Client: A tryptophan sits among several phenylalanines at this site on holo-[acyl-carrier-protein] synthase from Myxococcales.

The target sequence is: MLIAVGHDLQLVAELAGRDDLREPDVIFTAAECERIARSADPLRSLAGAFAAKEALFKALPAIDGAFWTDMELVHDRRGAPSLRLQGALAERFERAGWRALLSISHSGDYASAVVIVDGEAPVGAP

The starting minibinder, 69 residues long, is: RSLRLERFAEQAMNLLSRLIEEAEKKGKKNVMSIEEAEESLEEIMEENDDDEKAEILILELVIAVKKQQ

Folding the sequences together gives this model.
């Protein structure tokens, strides 16, 4: 069942001067920072990873206690990206029976990410 | 203020709360309180009309707290 959808569009050039985004274990884990830095186009990779995290938060804006490194952008053996959830965010998803599905695309000057939250319908508590 | 900036501040506050709690568990002294972090974030958002500048200042606060661990 579709629970939520989030989308983010990020202009790549806007992140060029954002050294704050490159500090490990703030927005991105050290592993994410290393992967972005070694990619063929680090700025484009940064924009895609940032858009992915923003897309999840847009899909589910009311997750108490969640922060950026509760998500880690990882790649499977085929190189496909996905979000690995951790901490309070992972516990919430497990309790709800939810999963996050991710797609990232780059076109021209932009990175785009879509996150779909799939699973059981929310329980009726506030 | 934009919805993006509000979400950014919320995630930053959640991370700050985690960092402060971890420092307290390690017995560190002179740790910024949760209330002080909330006040600092609100001041940043109120005093800055430029959302990008506000985001940078928010992350600099997080980085400063992180480095004090």
């Amino acid at each position: 069942m579709l629970i939520a959808v989030g989308h983010d569009l990020q202009l790549v050039a806007e992140l060029a001067g954002r050294d704050d985004l490159r500090e490990p274990d703030v927005i991105f884990t050290a592993a994410e920072c290393e992967r972005i830095a070694r990619s063929a186009d680090p700025l484009r990779s940064l924009a895609g990873a940032f858009a992915a995290k923003e897309a999840l938060f847009k899909a589910l804006p009311a997750i108490d206690g969640a922060f950026w490194t509760d998500m880690e952008l990882v790649h499977d053996r085929r190189g496909a990206p996905s979000l690995r959830l951790q901490g309070a965010l992972a516990e919430r998803f497990e309790r709800a029976g939810w999963r996050a599905l991710l797609s990232i695309s780059h076109s021209g000057d932009y990175a785009s990410a879509v996150v779909i939250v799939d699973g059981e319908a929310p329980v009726g508590a506030p | 203020r934009s919805l993006r900036l509000e979400r950014f501040a919320e995630q930053a506050m959640n991370l700050l709360s985690r960092l402060i709690e971890e420092a307290e568990k390690k017995g560190k002294k002179n740790v910024m309180s949760i209330e002080e972090a909330e006040e600092s974030l609100e001041e940043i958002m109120e005093e800055n009309d430029d959302d990008e500048k506000a985001e940078i200042l928010i992350l600099e606060l997080v980085i400063a707290v992180k480095k004090q661990q």

How do they meet?

Consultant: All structures and outcomes here are computed, and none of these binders has been made or measured. From binder helix 1, F8, Q11, A12 and L15 surround that tryptophan, target W68, joined by L59 from helix 3. Binder R7, E55 and K66 form salt bridges with target E54, R18 and E23, respectively.

Client: The first step mutates the binder with R4→P, R7→A, N14→Q and K66→I. What happens?

Consultant: R4 hydrogen-bonds to target Q10 and N14 to the backbone of target A66, while R7 and K66 hold their salt bridges. Predicted binding is far weaker, with no reliable pose. Lost polar contacts and a proline in helix 1 could both contribute.

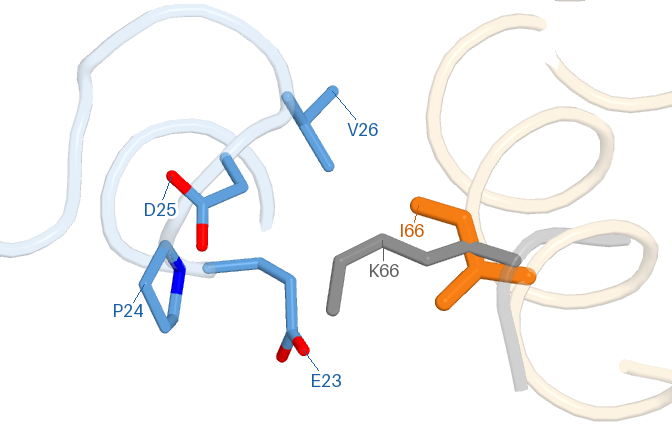
K66→I overlaid on the earlier pose near target E23, P24 and D25, with the old side chain gray, the new one orange and target residues blue. Dashes in these pictures mark polar contacts in a single prediction; a bond that most other predictions lack is treated as absent in the text.

Client: What about N14→D, L15→I and E55→L?

Consultant: N14 lies along target G65 to F67, L15 touches target V26, F67 and W68, and E55 pairs with target R18. This ranks far below the start. No dependable placement emerges, though leucine clearly cannot keep that salt bridge.

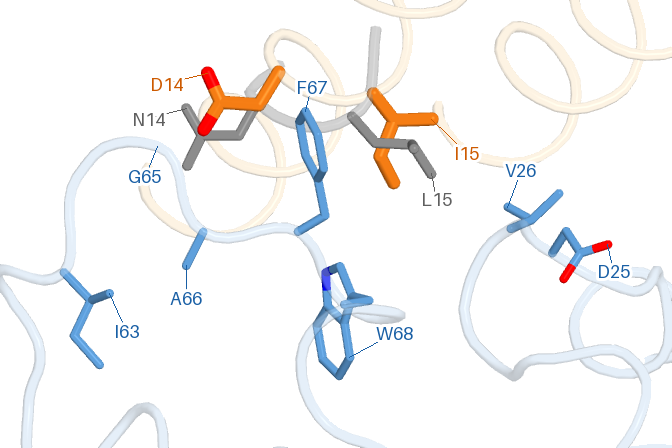
L15→I and N14→D beside target V26, A66, F67 and W68.

Client: And Q11→I alone?

Consultant: Q11 rests against target F57 and W68. The mutation is predicted to boost binding, giving a new running best. Isoleucine keeps those contacts and adds target I63 and F67, suggesting that this greasy patch prefers a nonpolar side chain to an amide.

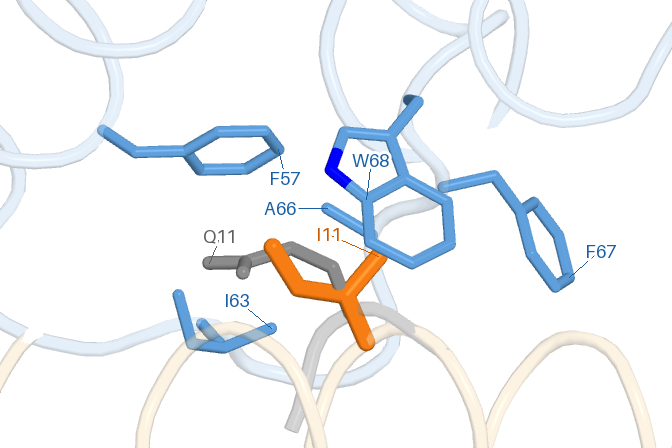
Q11→I among target F57, I63, F67 and W68.

Client: Building on that, R7→F, I11→L, E52→D and E60→K?

Consultant: R7 pairs with target E54, I11 occupies the aromatic patch, E52 grazes target E14 and R18, and E60 has no stable contact. The variant ranks lower. It docks differently, with F7 against target L9 and Y110, and L11 near target S103 to S105. The mutations may together favor a competing surface.

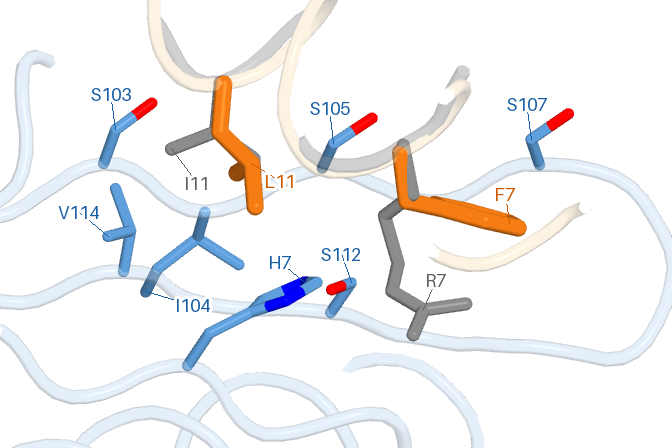
I11→L and R7→F near target S103, S105 and S112, with the old binder overlaid on the new pose.

Client: What do I11→P, K28→V and I56→K do?

Consultant: I11 sits in its patch, loop residue K28 has no lasting target contact, and I56 leans on target R18. The combination is predicted to bind more tightly and becomes the running best. P11 touches target F57, F67 and W68, V28 stays uninvolved, and K56 meets target D20. Lysine may suit that acidic neighbor, but no mutation can be credited individually.

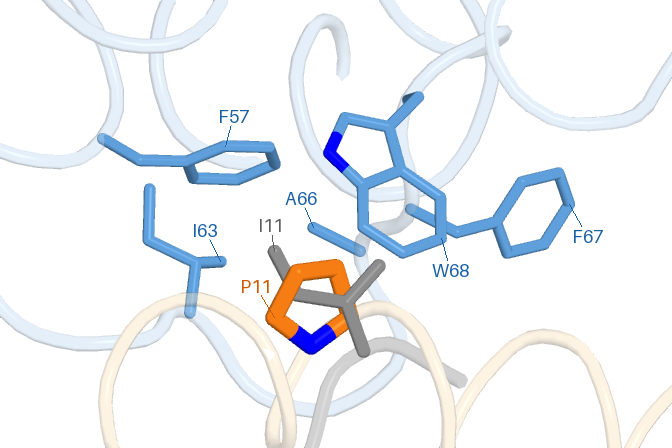
I11→P beside target F57, F67 and W68.

Client: From there, P11→M, R18→K, E52→D and K56→A?

Consultant: Binder P11 and R18 both touch target F67, E52 lies against target E14, and K56 against target D20. The set is computed to be strongly unfavorable. Without a trustworthy pose, the cause stays open.

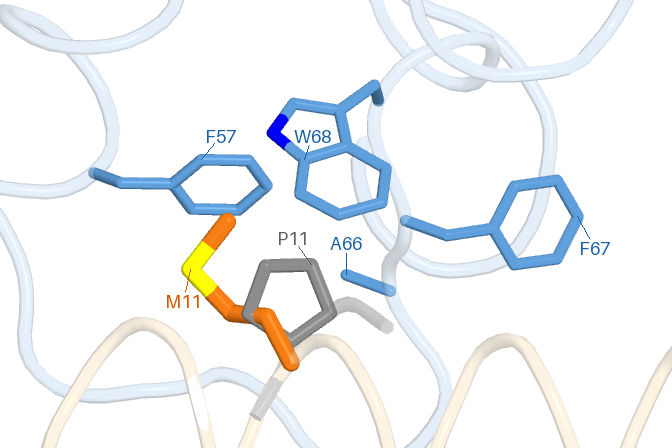
P11→M overlaid on the earlier pose near target F57, F67 and W68.

Client: How about R7→S, E10→I and I63→H?

Consultant: R7 lies against target K58 despite their like charges, E10 brushes target A62, and binder I63 contacts target D20 and E23. Predicted binding is much weaker. S7 hydrogen-bonds to target E54 and I10 reaches target P61, but H63 only skims target E23, and binder K66 loses its salt bridge. The losses on helix 3 may outweigh the gains.

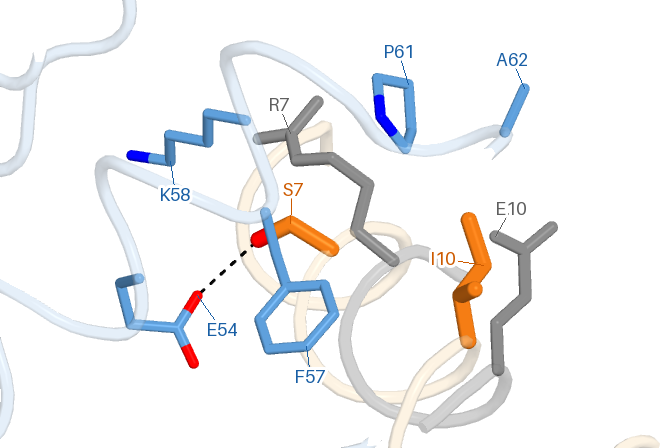
R7→S and E10→I near target E54, K58 and P61.

Client: And F8→M, E52→W and K66→L?

Consultant: F8 nestles against target F50 and W68, E52 adjoins target E14, and K66 pairs with target E23. This ranks far lower and cannot be placed with confidence. Removing both an aromatic ring and a salt bridge is a plausible cause.

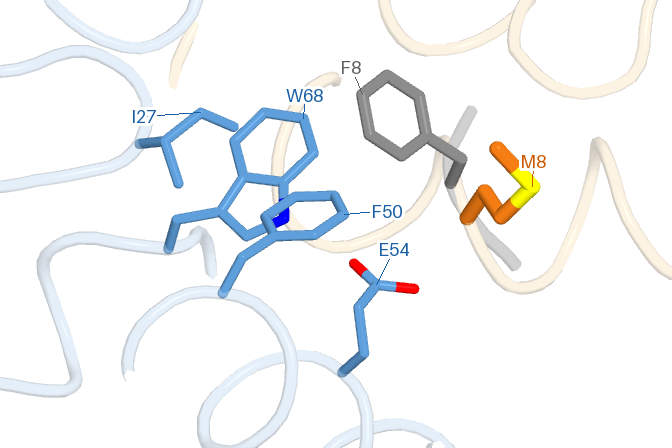
F8→M overlaid on the earlier pose near target I27, F50 and W68.

Client: What does E52→Q do by itself?

Consultant: E52 sits close to another negative charge, target E14. The mutation is predicted to diminish binding sharply, and no clear pose results. Removing a repulsion would seem helpful, so the contacts don't explain this.

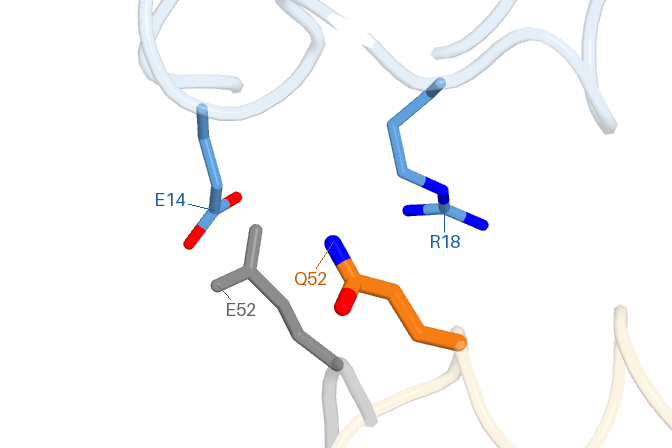
E52→Q overlaid on the earlier pose beside target E14 and R18.

Client: Suppose E52→Q comes with E10→G, L41→I and K67→N?

Consultant: E52 again starts beside target E14. E10 grazes target A62, L41 on helix 2 has no regular target partner, and K67 forms a salt bridge with target E23. This ranks higher, and all four mutations carry forward. Q52 hydrogen-bonds to target E14 and R18, while the other new residues make little or no contact. The amide may suit that mixed-charge spot, but given its result alone, any benefit seems to depend on its companions.

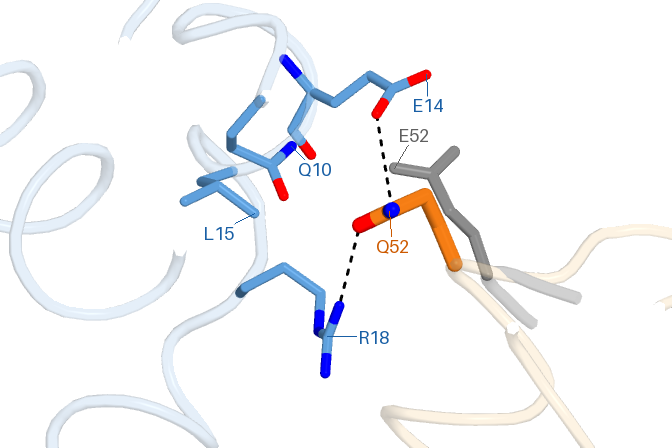
E52→Q near target Q10, E14, L15 and R18.

Client: Next, P11→I, Q52→S and N67→D?

Consultant: P11 touches target F57 and W68, Q52 holds those hydrogen bonds, and N67 skims target E23. The variant is predicted to bind more weakly. I11 adds target F67, but S52 hardly reaches its neighbors and D67 brings negative charge near target E23. Those polar costs probably outweigh the added packing.

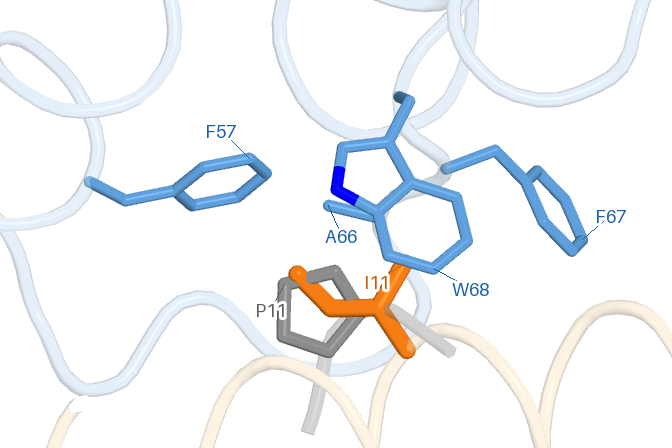
P11→I among target F57, A66, F67 and W68.

Client: What about R18→K, Q52→H and K56→I?

Consultant: Binder R18 rests on target F67, Q52 bonds to target E14 and R18, and K56 hydrogen-bonds to the backbone of target G17. This ranks far lower, without a credible pose. Disturbing the polar contacts of helix 3 may contribute.

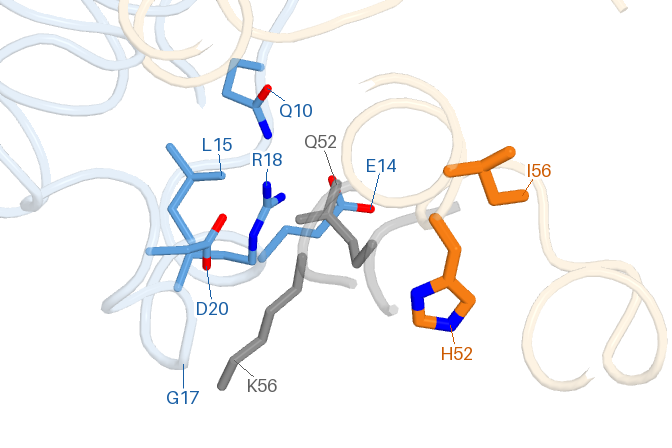
Q52→H and K56→I overlaid on the earlier pose near target E14, G17, R18 and D20.

Client: And F8→H alone?

Consultant: F8 fits among target I27, F50 and W68. The mutation is computed to be highly unfavorable. Histidine still touches both aromatics and hydrogen-bonds to target E54, but it loses target I27, the binder shifts, and binder Q52 loses its hydrogen bonds. The pocket apparently prefers the larger, nonpolar ring.

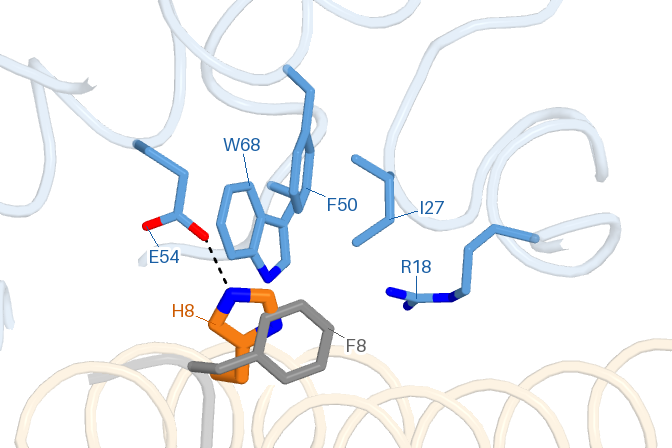
F8→H among target I27, F50, E54 and W68.

Client: What if K56→E reverses that charge?

Consultant: K56 bonds to target G17 and lies along target R18 and D20. Predicted binding is weaker. E56 gains a salt bridge with target R18 but gives up the other partners, and binder Q52's hydrogen bonds are rearranged. The new pair may compete with a more useful network.

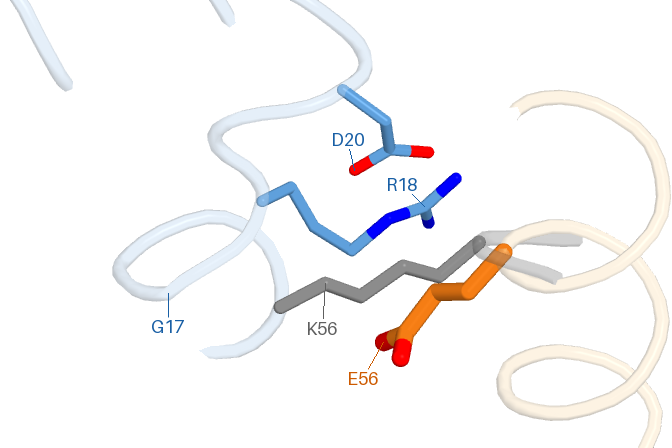
K56→E beside target G17, R18 and D20.

Client: How do P11→L, Q52→I, K56→Q and Q68→L fare?

Consultant: P11 touches target F57 and W68, Q52 and K56 flank target R18, and Q68 has no consistent contact. The variant ranks lower. L11 keeps proline's partners, I52 makes only glancing contact, and Q56 retains just target R18. Lost hydrogen bonds are the likely cost.

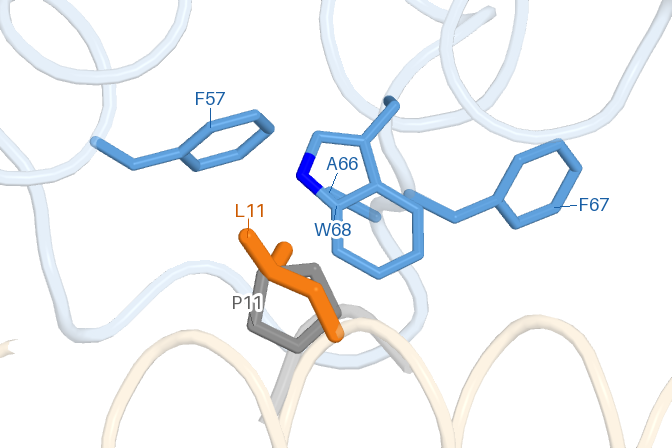
P11→L near target F57, F67 and W68.

Client: And N14→L, K56→G and K66→R?

Consultant: N14 and K56 bond to the target backbone at A66 and G17, and K66 pairs with target E23. These mutations are predicted to diminish binding greatly. R66 keeps the salt bridge and L14 still lies along the target loop, but neither L14 nor G56 makes the old hydrogen bond, which may explain the drop.

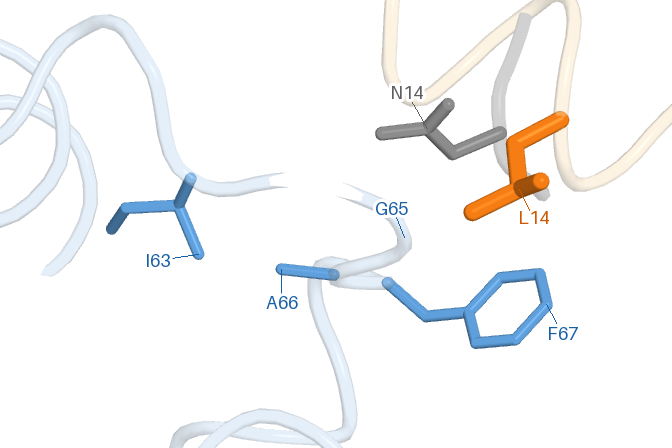
N14→L along target G65, A66 and F67.

Client: What does I63→A do alone?

Consultant: Binder I63 lies against target D20 and E23. The variant is predicted to bind far more weakly. Alanine keeps only target E23, suggesting that nonpolar bulk matters here even beside acidic residues.

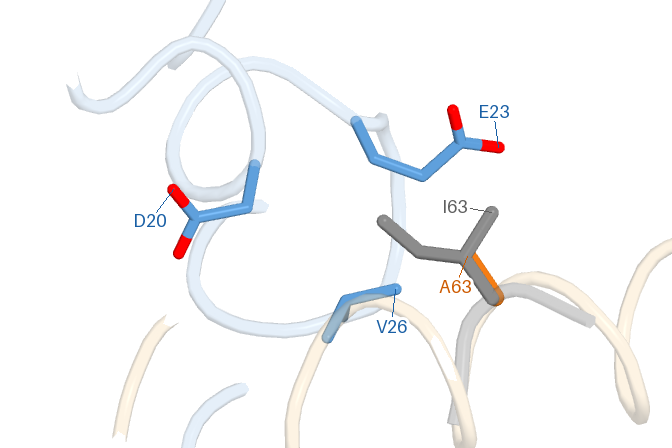
I63→A near target D20, E23 and V26.

Client: And Q52→M, E55→F, K56→L and N67→L?

Consultant: Q52, E55 and K56 all engage target R18, while N67 brushes target E23. This ranks far lower, with no convincing pose. Nonpolar side chains probably cannot replace the hydrogen bonds and salt bridge on this charged surface.

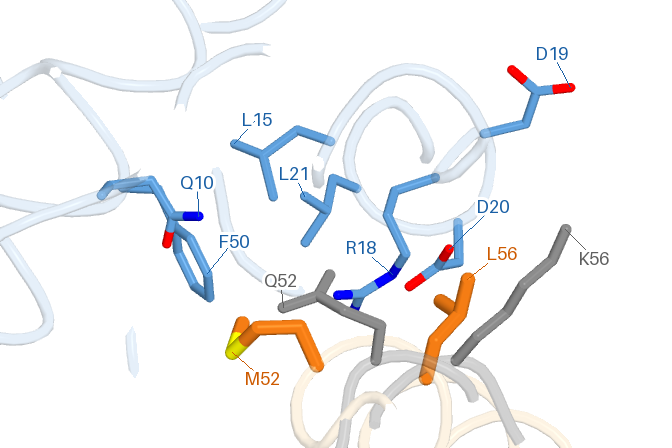
K56→L and Q52→M overlaid on the earlier pose near target L15, R18 and D20.

Client: Which design is best overall?

Consultant: The one from the tenth step, which ranks far above the start and has a confidently predicted interface. Relative to the start, it carries E10→G, Q11→P, K28→V, L41→I, E52→Q, I56→K and K67→N.

Its sequence is: RSLRLERFAGPAMNLLSRLIEEAEKKGVKNVMSIEEAEESIEEIMEENDDDQKAEKLILELVIAVKNQQ

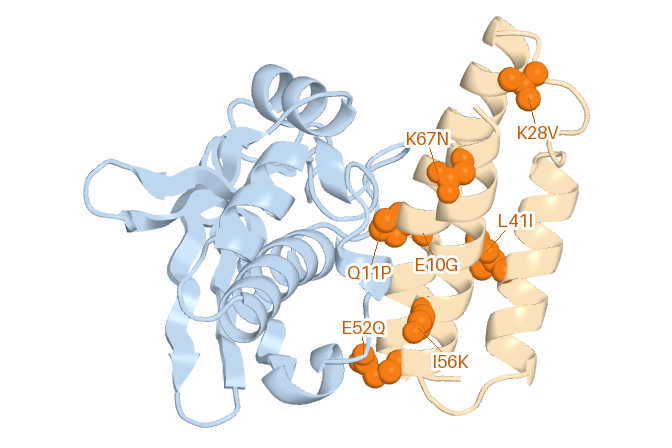
The final complex, with the target pale blue, the binder pale orange and side chains that differ from the start as orange spheres.

Client: So what does this target want from a binder?

Consultant: The predictions favor a nonpolar center around target W68, with phenylalanine at binder position 8 and proline or isoleucine at 11, supported by binder A12, L15 and L59. They also favor isoleucine's bulk at binder position 63. Single mutations back the preferences at 8 and 63, and isoleucine over glutamine at 11.

Around that center, they favor well-matched polar groups: binder N14 and K56 bonding to the target backbone, Q52 and E55 engaging target R18, and K66 pairing with target E23. Most of that evidence comes from combined mutations, and Q52 is favored only in company. They disfavor histidine at binder position 8, alanine at 63, glutamate at 56 and a greasy replacement for the polar face of helix 3. A new hydrogen bond or salt bridge is best avoided when it displaces the contacts around it.